Engineer: The target is a carboxymuconolactone decarboxylase-like domain-containing protein from Bacteroidota, with this sequence: MQKRLNIKQAAPDALKAMIGLESYLSKISISKTAKELIKIRASQINGCAYCINIHTQDAVKNGESNQRIFLLSAWREAGDIFTEEEKVVLAVTEEITLIHENGLTDETYTKALQYFSESQIADIITAIITINLWNRVVLSTHLRIGESLA

The starting design is an 88-residue minibinder: RGILADYAENLKDVADDGQMRLIEQVAALIKMDLENGNLKSEVSDEEFFEFLQGLVDRLQEALAAGDDEAARALAREIASAIEEQLRQ

This is the structural model for those sequences.
């Protein structure tokens, strides 16, 4: 895999702006468990090994089970391992990550309103966009597992 | 709003949330700006910059040691020091 630019060196102001999004997301009412599920699932869909590696480790450190992580790529078939609220978060995550397919569908948006306020849905959308941003930065710069973004 | 104010807010937020990798990223950015002289337009106090550099070095040492509690405490101390400096 060809060595490419480091974002901190090439565009430190862009990195600062991205960290501003993370600062916002650190204060939202969406649970830490849900935020980690978003990050892992989006990273799986985008094939970002670096992001999968760090976020699965973070999730386990925060108390997530290995079995839930193993089943995450097949969450629709995992029964009650994921709650109904988590399944909605995962559906929104997949549809926004695969934005080119059908976007966020009315069916999924309506289900999200059953569990979340509009403010919370906006925060979920923002969280999904932000991990997709990181996935794209990491993949486009060929950042390898074990390397530092900073 | 200036670079230092952003650093203080970002560092406090990510430290309170326990985001160790984000603390590391902010620390590295502050160190880069100190080394490059990029903060001189906001603050002209060289004693403050030496103090800030010392805190950032200690934060990076705590992160390298895996001492999350010390790293979070140092991150908050850095944020507070910046906030105090900007009030002057």
């Amino acid at each position: 895999m060809q060595k490419r630019l480091n974002i901190k060196q090439a565009a430190p102001d862009a990195l600062k702006a991205m960290i501003g999004l993370e600062s916002y997301l650190s204060k939202i009412s969406i649970s830490k468990t849900a935020k980690e599920l978003i990050k892992i699932r989006a990273s799986q869909i985008n094939g970002c090994a670096y992001c999968i590696n760090i976020h699965t480790q973070d999730a386990v450190k925060n108390g997530e089970s290995n079995q839930r992580i193993f089943l995450l790529s097949a969450w629709r078939e995992a029964g009650d391992i994921f709650t109904e609220e988590e399944k909605v978060v995962l559906a929104v995550t997949e549809e926004i990550t695969l934005i080119h397919e059908n976007g966020l569908t009315d069916e999924t948006y309506t289900k999200a309103l059953q569990y979340f306020s509009e403010s919370q849905i906006a925060d979920i959308i923002t969280a999904i966009i932000t991990i997709n941003l990181w996935n794209r930065v990491v993949l486009s710069t060929h950042l390898r597992i074990g390397e530092s973004l900073a | 709003r200036g670079i230092l104010a952003d650093y203080a807010e970002n560092l406090k937020d990510v430290a309170d949330d326990g985001q160790m990798r984000l603390i590391e990223q902010v620390a590295a950015l502050i160190k880069m700006d100190l080394e490059n002289g990029n903060l001189k337009s906001e603050v002209s106090d060289e004693e403050f910059f030496e103090f800030l550099q010392g805190l950032v070095d200690r934060l990076q040492e705590a992160l390298a040691a895996g001492d999350d509690e010390a790293a979070r405490a140092l991150a908050r101390e850095i944020a507070s020091a910046i906030e105090e400096q900007l009030r002057q």

Where do they meet?

Analyst: At a mostly helical site. The target offers nonpolar side chains such as Leu15, Ile19 and Ile54, many lysines, and a loop from Ser148 to Ala150. The binder mainly uses its first two helices. All structures and binding effects here come from computational prediction, with no laboratory measurement.

Engineer: The first trial is Gln19Glu, in a binder loop. Is this variant going to bind the target worse?

Analyst: No, about equally, as predicted. Glutamine only grazes the target's Lys39. Glutamate forms a salt bridge with the target's Lys32 but sits near its Glu36 and Asp58, so attraction and repulsion may cancel. The parent sequence, meaning the best design so far, stays unchanged.

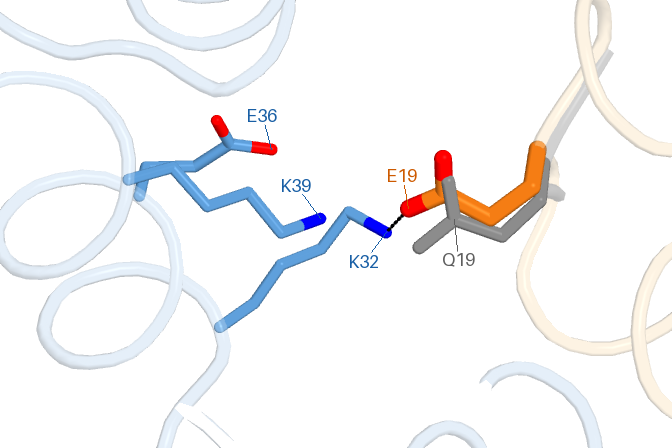
Gln19Glu is shown with target Lys32, Glu36 and Lys39, with the old side chain gray, the new one orange and target residues blue. Only one of the repeated predictions is pictured each time, with dashes for its possible hydrogen bonds; the discussion ignores those that don't recur across predictions.

Engineer: True or false: Asp33Glu, in the binder's second helix, would outperform the parent sequence.

Analyst: False, it is predicted to underperform. Aspartate pairs with the target's Lys16. The longer glutamate loses that salt bridge and lies near the target's Asp13, a like charge. Reach seems to matter as well as charge, and aspartate stays.

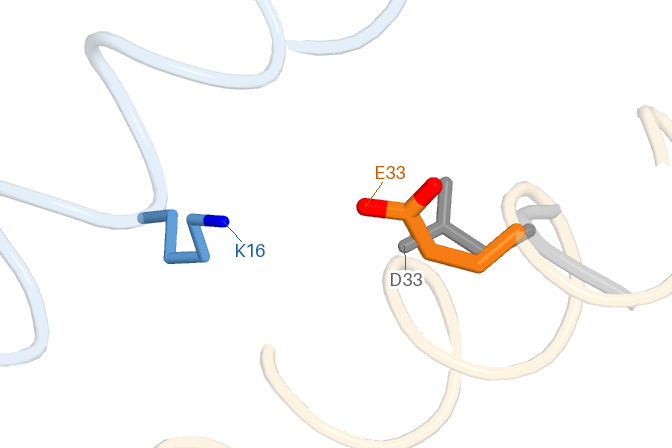
Asp33Glu is shown with target Lys16.

Engineer: How would Arg21His, also in the second helix, change the interaction?

Analyst: It would strengthen it, by prediction. Arginine lies against the target's Ile54, hydrogen-bonds to its backbone and forms a salt bridge with the target's Asp58. Histidine keeps only the packing, which alone doesn't explain the gain. Contacts shifting elsewhere may contribute: binder Tyr7 now hydrogen-bonds to target Lys16, and binder Ala28 meets target Ala150. His21 joins the parent sequence.

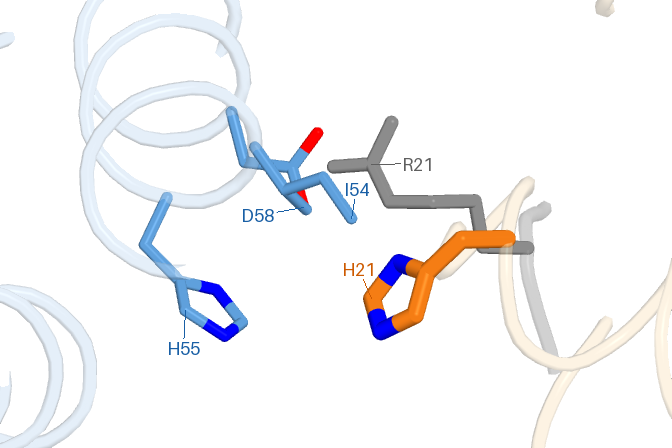
Arg21His is shown with target Ile54, His55 and Asp58.

Engineer: Is this binder improved by Asp13Arg, in its first helix?

Analyst: It appears not; predicted binding worsens sharply. Aspartate hydrogen-bonds to the target's Ser23 and pairs with its Lys27. Arginine still touches both, but loses those bonds and brings positive charge beside the lysine, which probably repels it. Binder Glu9 also loses its salt bridge to that lysine. The replacement is dropped.

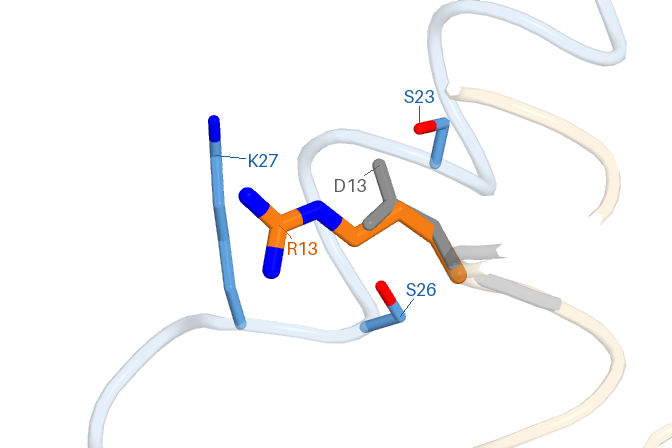
Asp13Arg is shown with target Ser23, Ser26 and Lys27.

Engineer: Is the Leu22Gln variant, changed in the second helix, going to bind worse?

Analyst: Yes, far worse in the prediction. Leucine rests against the target's Glu22, whose side chain has a nonpolar stretch before its charged tip. With glutamine, the binder cannot be placed reliably, so there are no new contacts to interpret. The position plausibly needs nonpolar packing, and leucine stays.

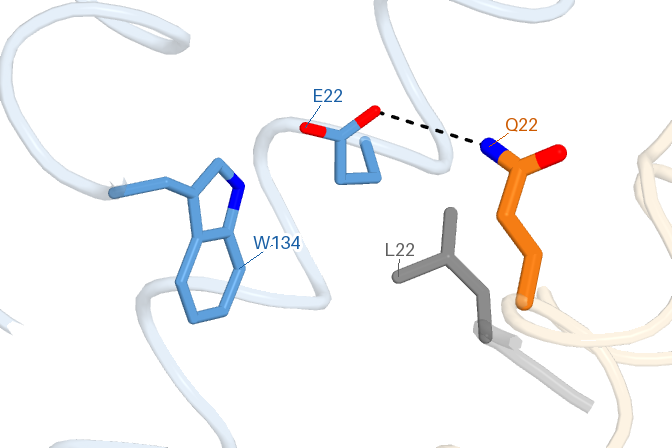
Leu22Gln is shown with target Glu22 and Trp134.

Engineer: True or false: Asp13Glu would bind better than the parent sequence.

Analyst: False, it is expected to bind worse. Glutamate keeps the negative charge and still touches the target's Ser23 and Lys27, but its hydrogen bond moves from Ser23 to Ser26 and the salt bridge disappears. The extra carbon seems to misplace the carboxylate, so aspartate remains.

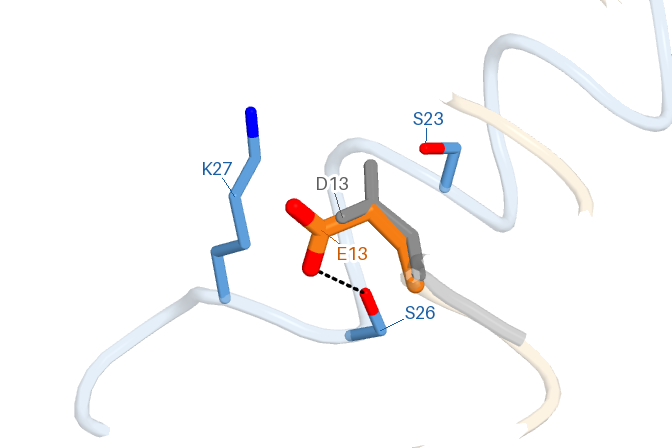
Asp13Glu is shown with target Ser23, Ser26 and Lys27.

Engineer: What would Val14Phe, in the first helix, do to the interaction?

Analyst: It is predicted to strengthen it. Valine makes no lasting contact, whereas phenylalanine reaches the target's Ile19, Glu22 and Ser23. The large ring likely covers surface that valine leaves unused. Binder His21 also gains a hydrogen bond to target Asp58. Phe14 is carried forward.

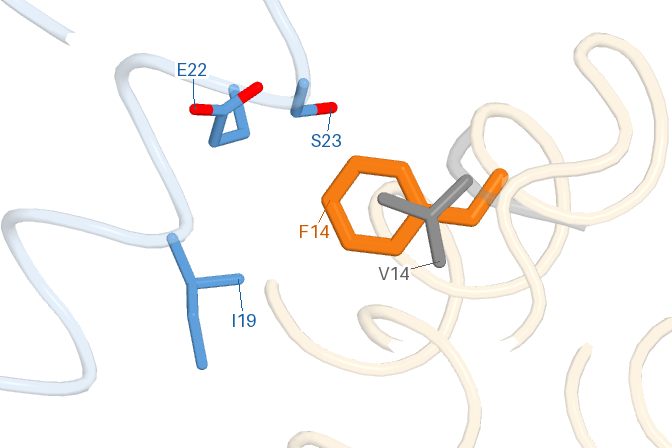
Val14Phe is shown with target Ile19, Glu22 and Ser23.

Engineer: With His21 and Phe14 in place, is the binder improved by Gln19Glu?

Analyst: It appears not; predicted binding is essentially unchanged. Glutamine brushes the target's Lys32, Glu36 and Lys39. Glutamate now forms salt bridges with both lysines, but remains near the target's Glu36 and Asp58. This patch of mixed charge seems to give back little overall, and glutamine stays.

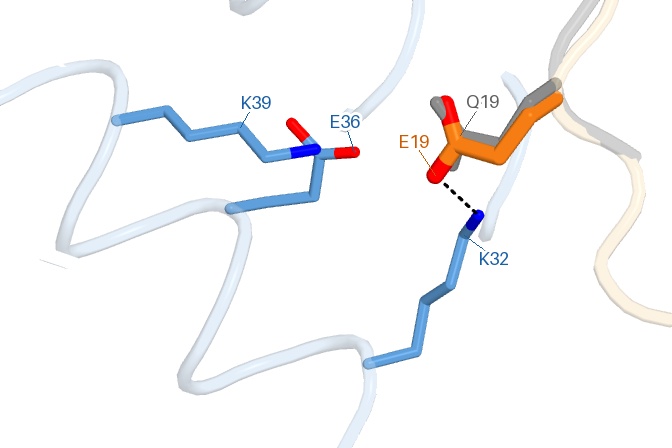
Gln19Glu is shown with target Lys32, Glu36 and Lys39.

Engineer: Is Gln25Ile, in the second helix, going to make binding worse?

Analyst: No, the prediction is better. Glutamine touches the target's Ala150, while isoleucine nestles against its Leu15, Ile19 and Leu149. A branched hydrocarbon probably suits that greasy cluster better than an amide, even though binder Val26 loses contact with target Ile19. Ile25 enters the parent sequence.

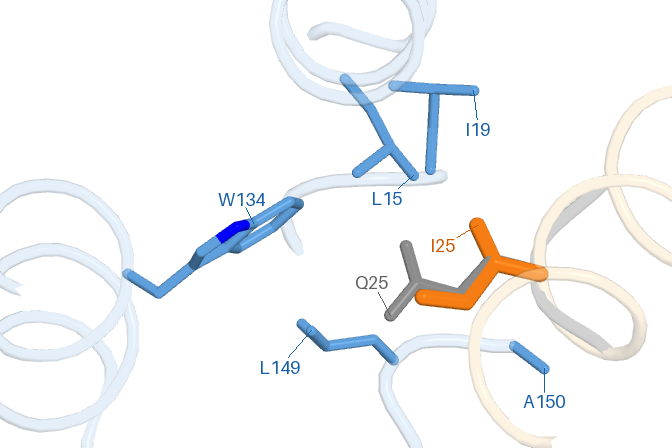
Gln25Ile is shown with target Leu15, Ile19, Trp134, Leu149 and Ala150.

Engineer: True or false: Asp13Asn would outperform the parent sequence.

Analyst: False, the two are predicted to tie. Asparagine gives up the salt bridge with the target's Lys27, but still lies against it and keeps the hydrogen bond to target Ser23. That suggests short reach and hydrogen bonding matter more here than negative charge. With no gain, aspartate is kept.

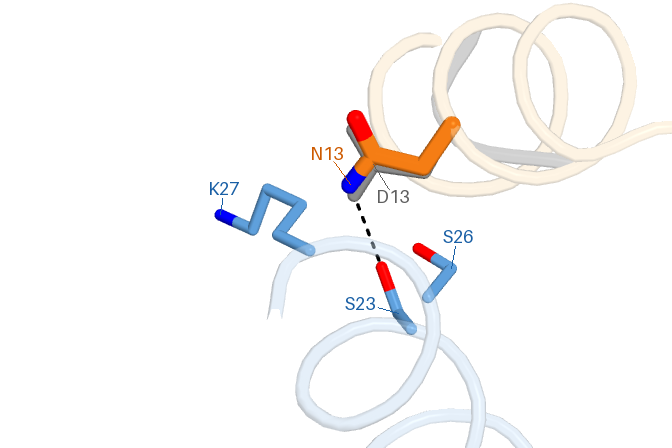
Asp13Asn is shown with target Ser23, Ser26 and Lys27.

Engineer: How would Tyr7Leu, in the first helix, affect the interaction?

Analyst: It likely wouldn't change it, going by the prediction. Tyrosine hydrogen-bonds to the target's Lys16, and leucine has no persistent target contact. That bond seems dispensable, perhaps because water can satisfy the lysine just as well. The parent sequence keeps tyrosine.

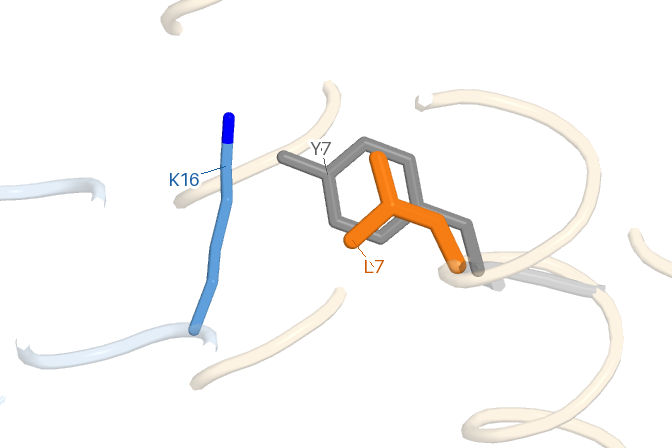
Tyr7Leu is shown with target Lys16.

Engineer: Is the binder improved by Asp17Ser, at the end of that helix?

Analyst: It appears not; computed binding stays about level. Aspartate touches the target's Ser26, forms salt bridges with its Lys32 and Lys35, and makes a backbone hydrogen bond with that Lys32. Serine only skims Ser26 and Lys32. The contacts don't clearly explain why so much can go, though binder Gln19 gains a hydrogen bond to target Lys39. Aspartate stays.

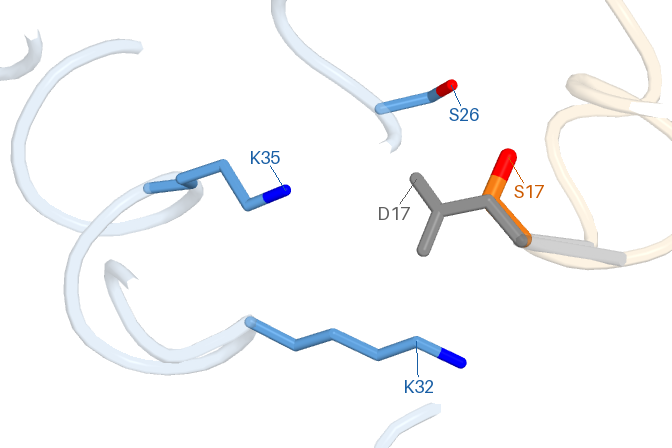
Asp17Ser is shown with target Ser26, Lys32 and Lys35.

Engineer: Is the Met32Gln variant, changed in the binder's second helix, going to bind worse?

Analyst: No, about equally in the model. Methionine lies across the target's Lys8, Gln9 and Pro12. Glutamine instead hydrogen-bonds to Gln9 and to Lys8, including its backbone. Polar bonds apparently substitute for packing here, and methionine is retained.

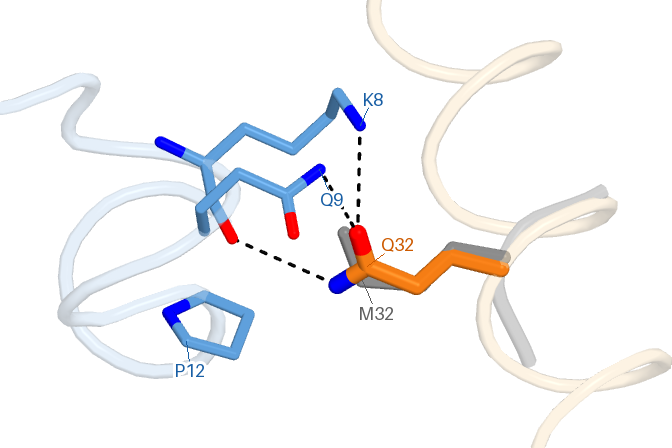
Met32Gln is shown with target Lys8, Gln9 and Pro12.

Engineer: True or false: Phe14His would outperform the parent sequence.

Analyst: False, it is predicted to fall behind. Histidine still touches the target's Glu22 and Ser23 and adds a hydrogen bond to the serine, but loses phenylalanine's contact with target Ile19. The smaller, more polar ring seems a poorer cover for this surface, so phenylalanine stays.

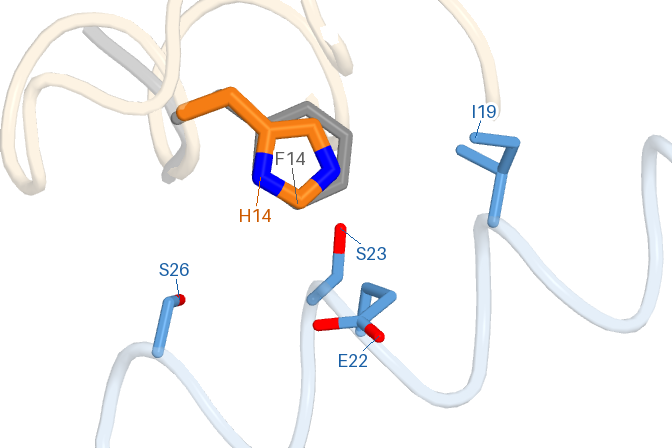
Phe14His is shown with target Ile19, Glu22, Ser23 and Ser26.

Engineer: How would Asp13His change the interaction?

Analyst: It is expected to weaken it. Histidine leans on the target's Lys27 but has neither aspartate's salt bridge nor its hydrogen bond to target Ser23. Arginine and glutamate also lose that hydrogen bond and fare worse, while asparagine keeps it and ties, so it is probably the feature that counts. The replacement is discarded.

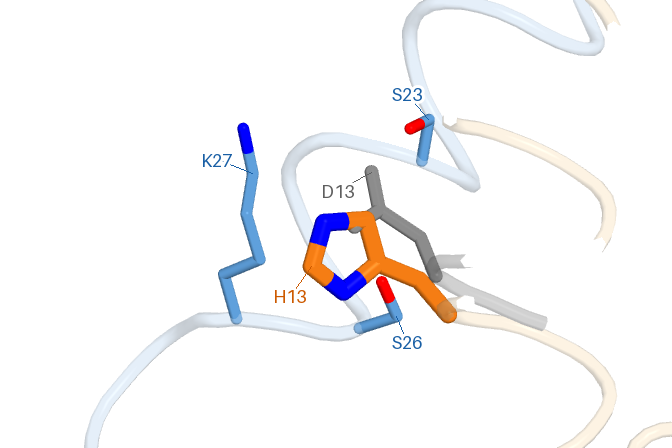
Asp13His is shown with target Ser23, Ser26 and Lys27.

Engineer: Is the binder improved by Glu24Gln, in its second helix?

Analyst: It appears not; the prediction hardly moves. Glutamate touches the target's Ala150, and glutamine hydrogen-bonds to that residue's backbone and to target Ser148. Meanwhile, binder Ile25 shifts from target Leu149 to Ala150, which may offset the new bonds. Glutamate remains.

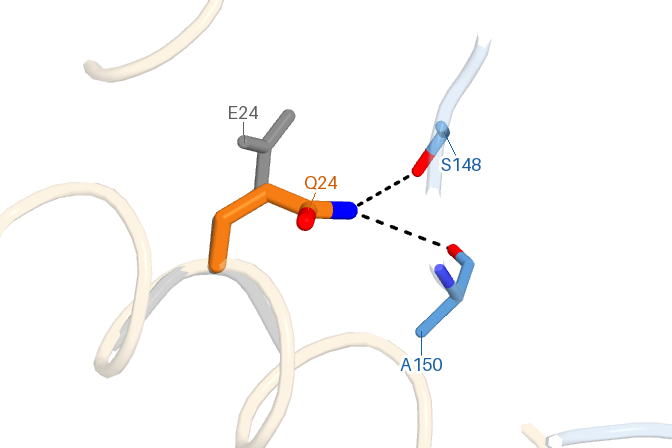
Glu24Gln is shown with target Ser148 and Ala150.

Engineer: Is the Phe14Tyr variant going to bind worse?

Analyst: Yes, far worse, as modelled. Tyrosine keeps phenylalanine's packing on the target's Ile19, Glu22 and Ser23 and adds hydrogen bonds to the backbone of Ile19 and Ser23, while binder His21 loses its bond to target Asp58. These contacts don't account for so large a drop. The hydroxyl may be costly to bury or may crowd the helix, and histidine's result also points toward a nonpolar ring. Phenylalanine is kept.

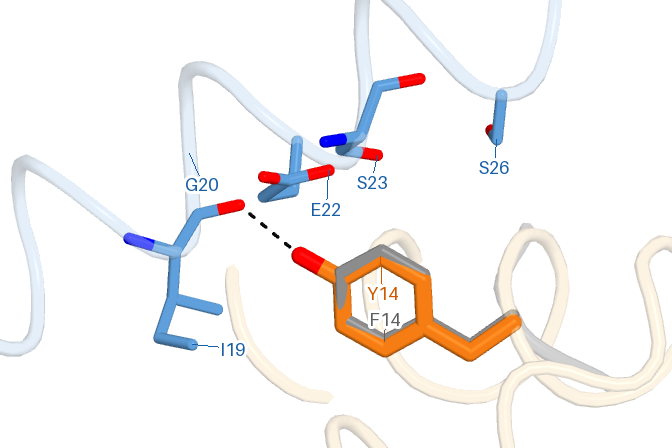
Phe14Tyr is shown with target Ile19, Gly20, Glu22, Ser23 and Ser26.

Engineer: True or false: Leu29Ala, in the second helix, would outperform the parent sequence.

Analyst: False, predicted binding is weaker. Leucine packs against the target's Lys8, Leu15 and Lys16, while alanine maintains no target contact. Its methyl group is presumably too short to fill the space, so leucine stays.

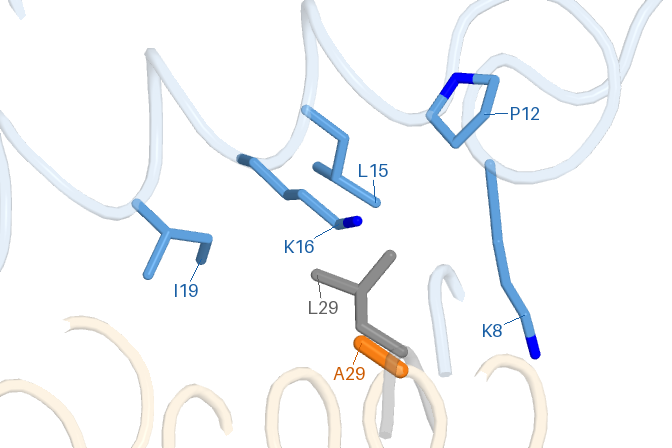
Leu29Ala is shown with target Lys8, Pro12, Leu15, Lys16 and Ile19.

Engineer: Which design comes out best overall?

Analyst: The one carrying Arg21His, Val14Phe and Gln25Ile. It is predicted to bind far better than the starting design, with a confidently modelled interface. Its sequence is: RGILADYAENLKDFADDGQMHLIEIVAALIKMDLENGNLKSEVSDEEFFEFLQGLVDRLQEALAAGDDEAARALAREIASAIEEQLRQ

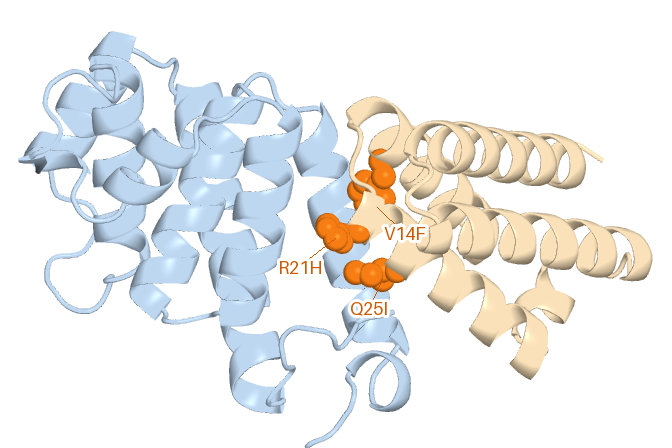
The whole final complex is shown with the target pale blue, the binder pale orange and the side chains that differ from the start as orange spheres.

Engineer: What does this target want from a binder?

Analyst: The predictions favor nonpolar packing along the target helix bearing Leu15, Ile19 and Glu22, supplied by binder Phe14, Leu22, Ile25 and Leu29. Beside that, they favor histidine over arginine at binder position 21, against target Ile54. Short polar side chains suit two other binder positions: aspartate or asparagine at 13 for target Ser23, and aspartate at 33 for target Lys16. Binder positions 7, 17, 19, 24 and 32 tolerate the replacements tried, and extra salt bridges or hydrogen bonds there bring no predicted gain.

The changes to avoid, by these predictions, are polar groups at binder positions 14 and 22, shrinking Leu29, lengthening Asp13 or Asp33, and placing a positive charge beside the target's Lys27.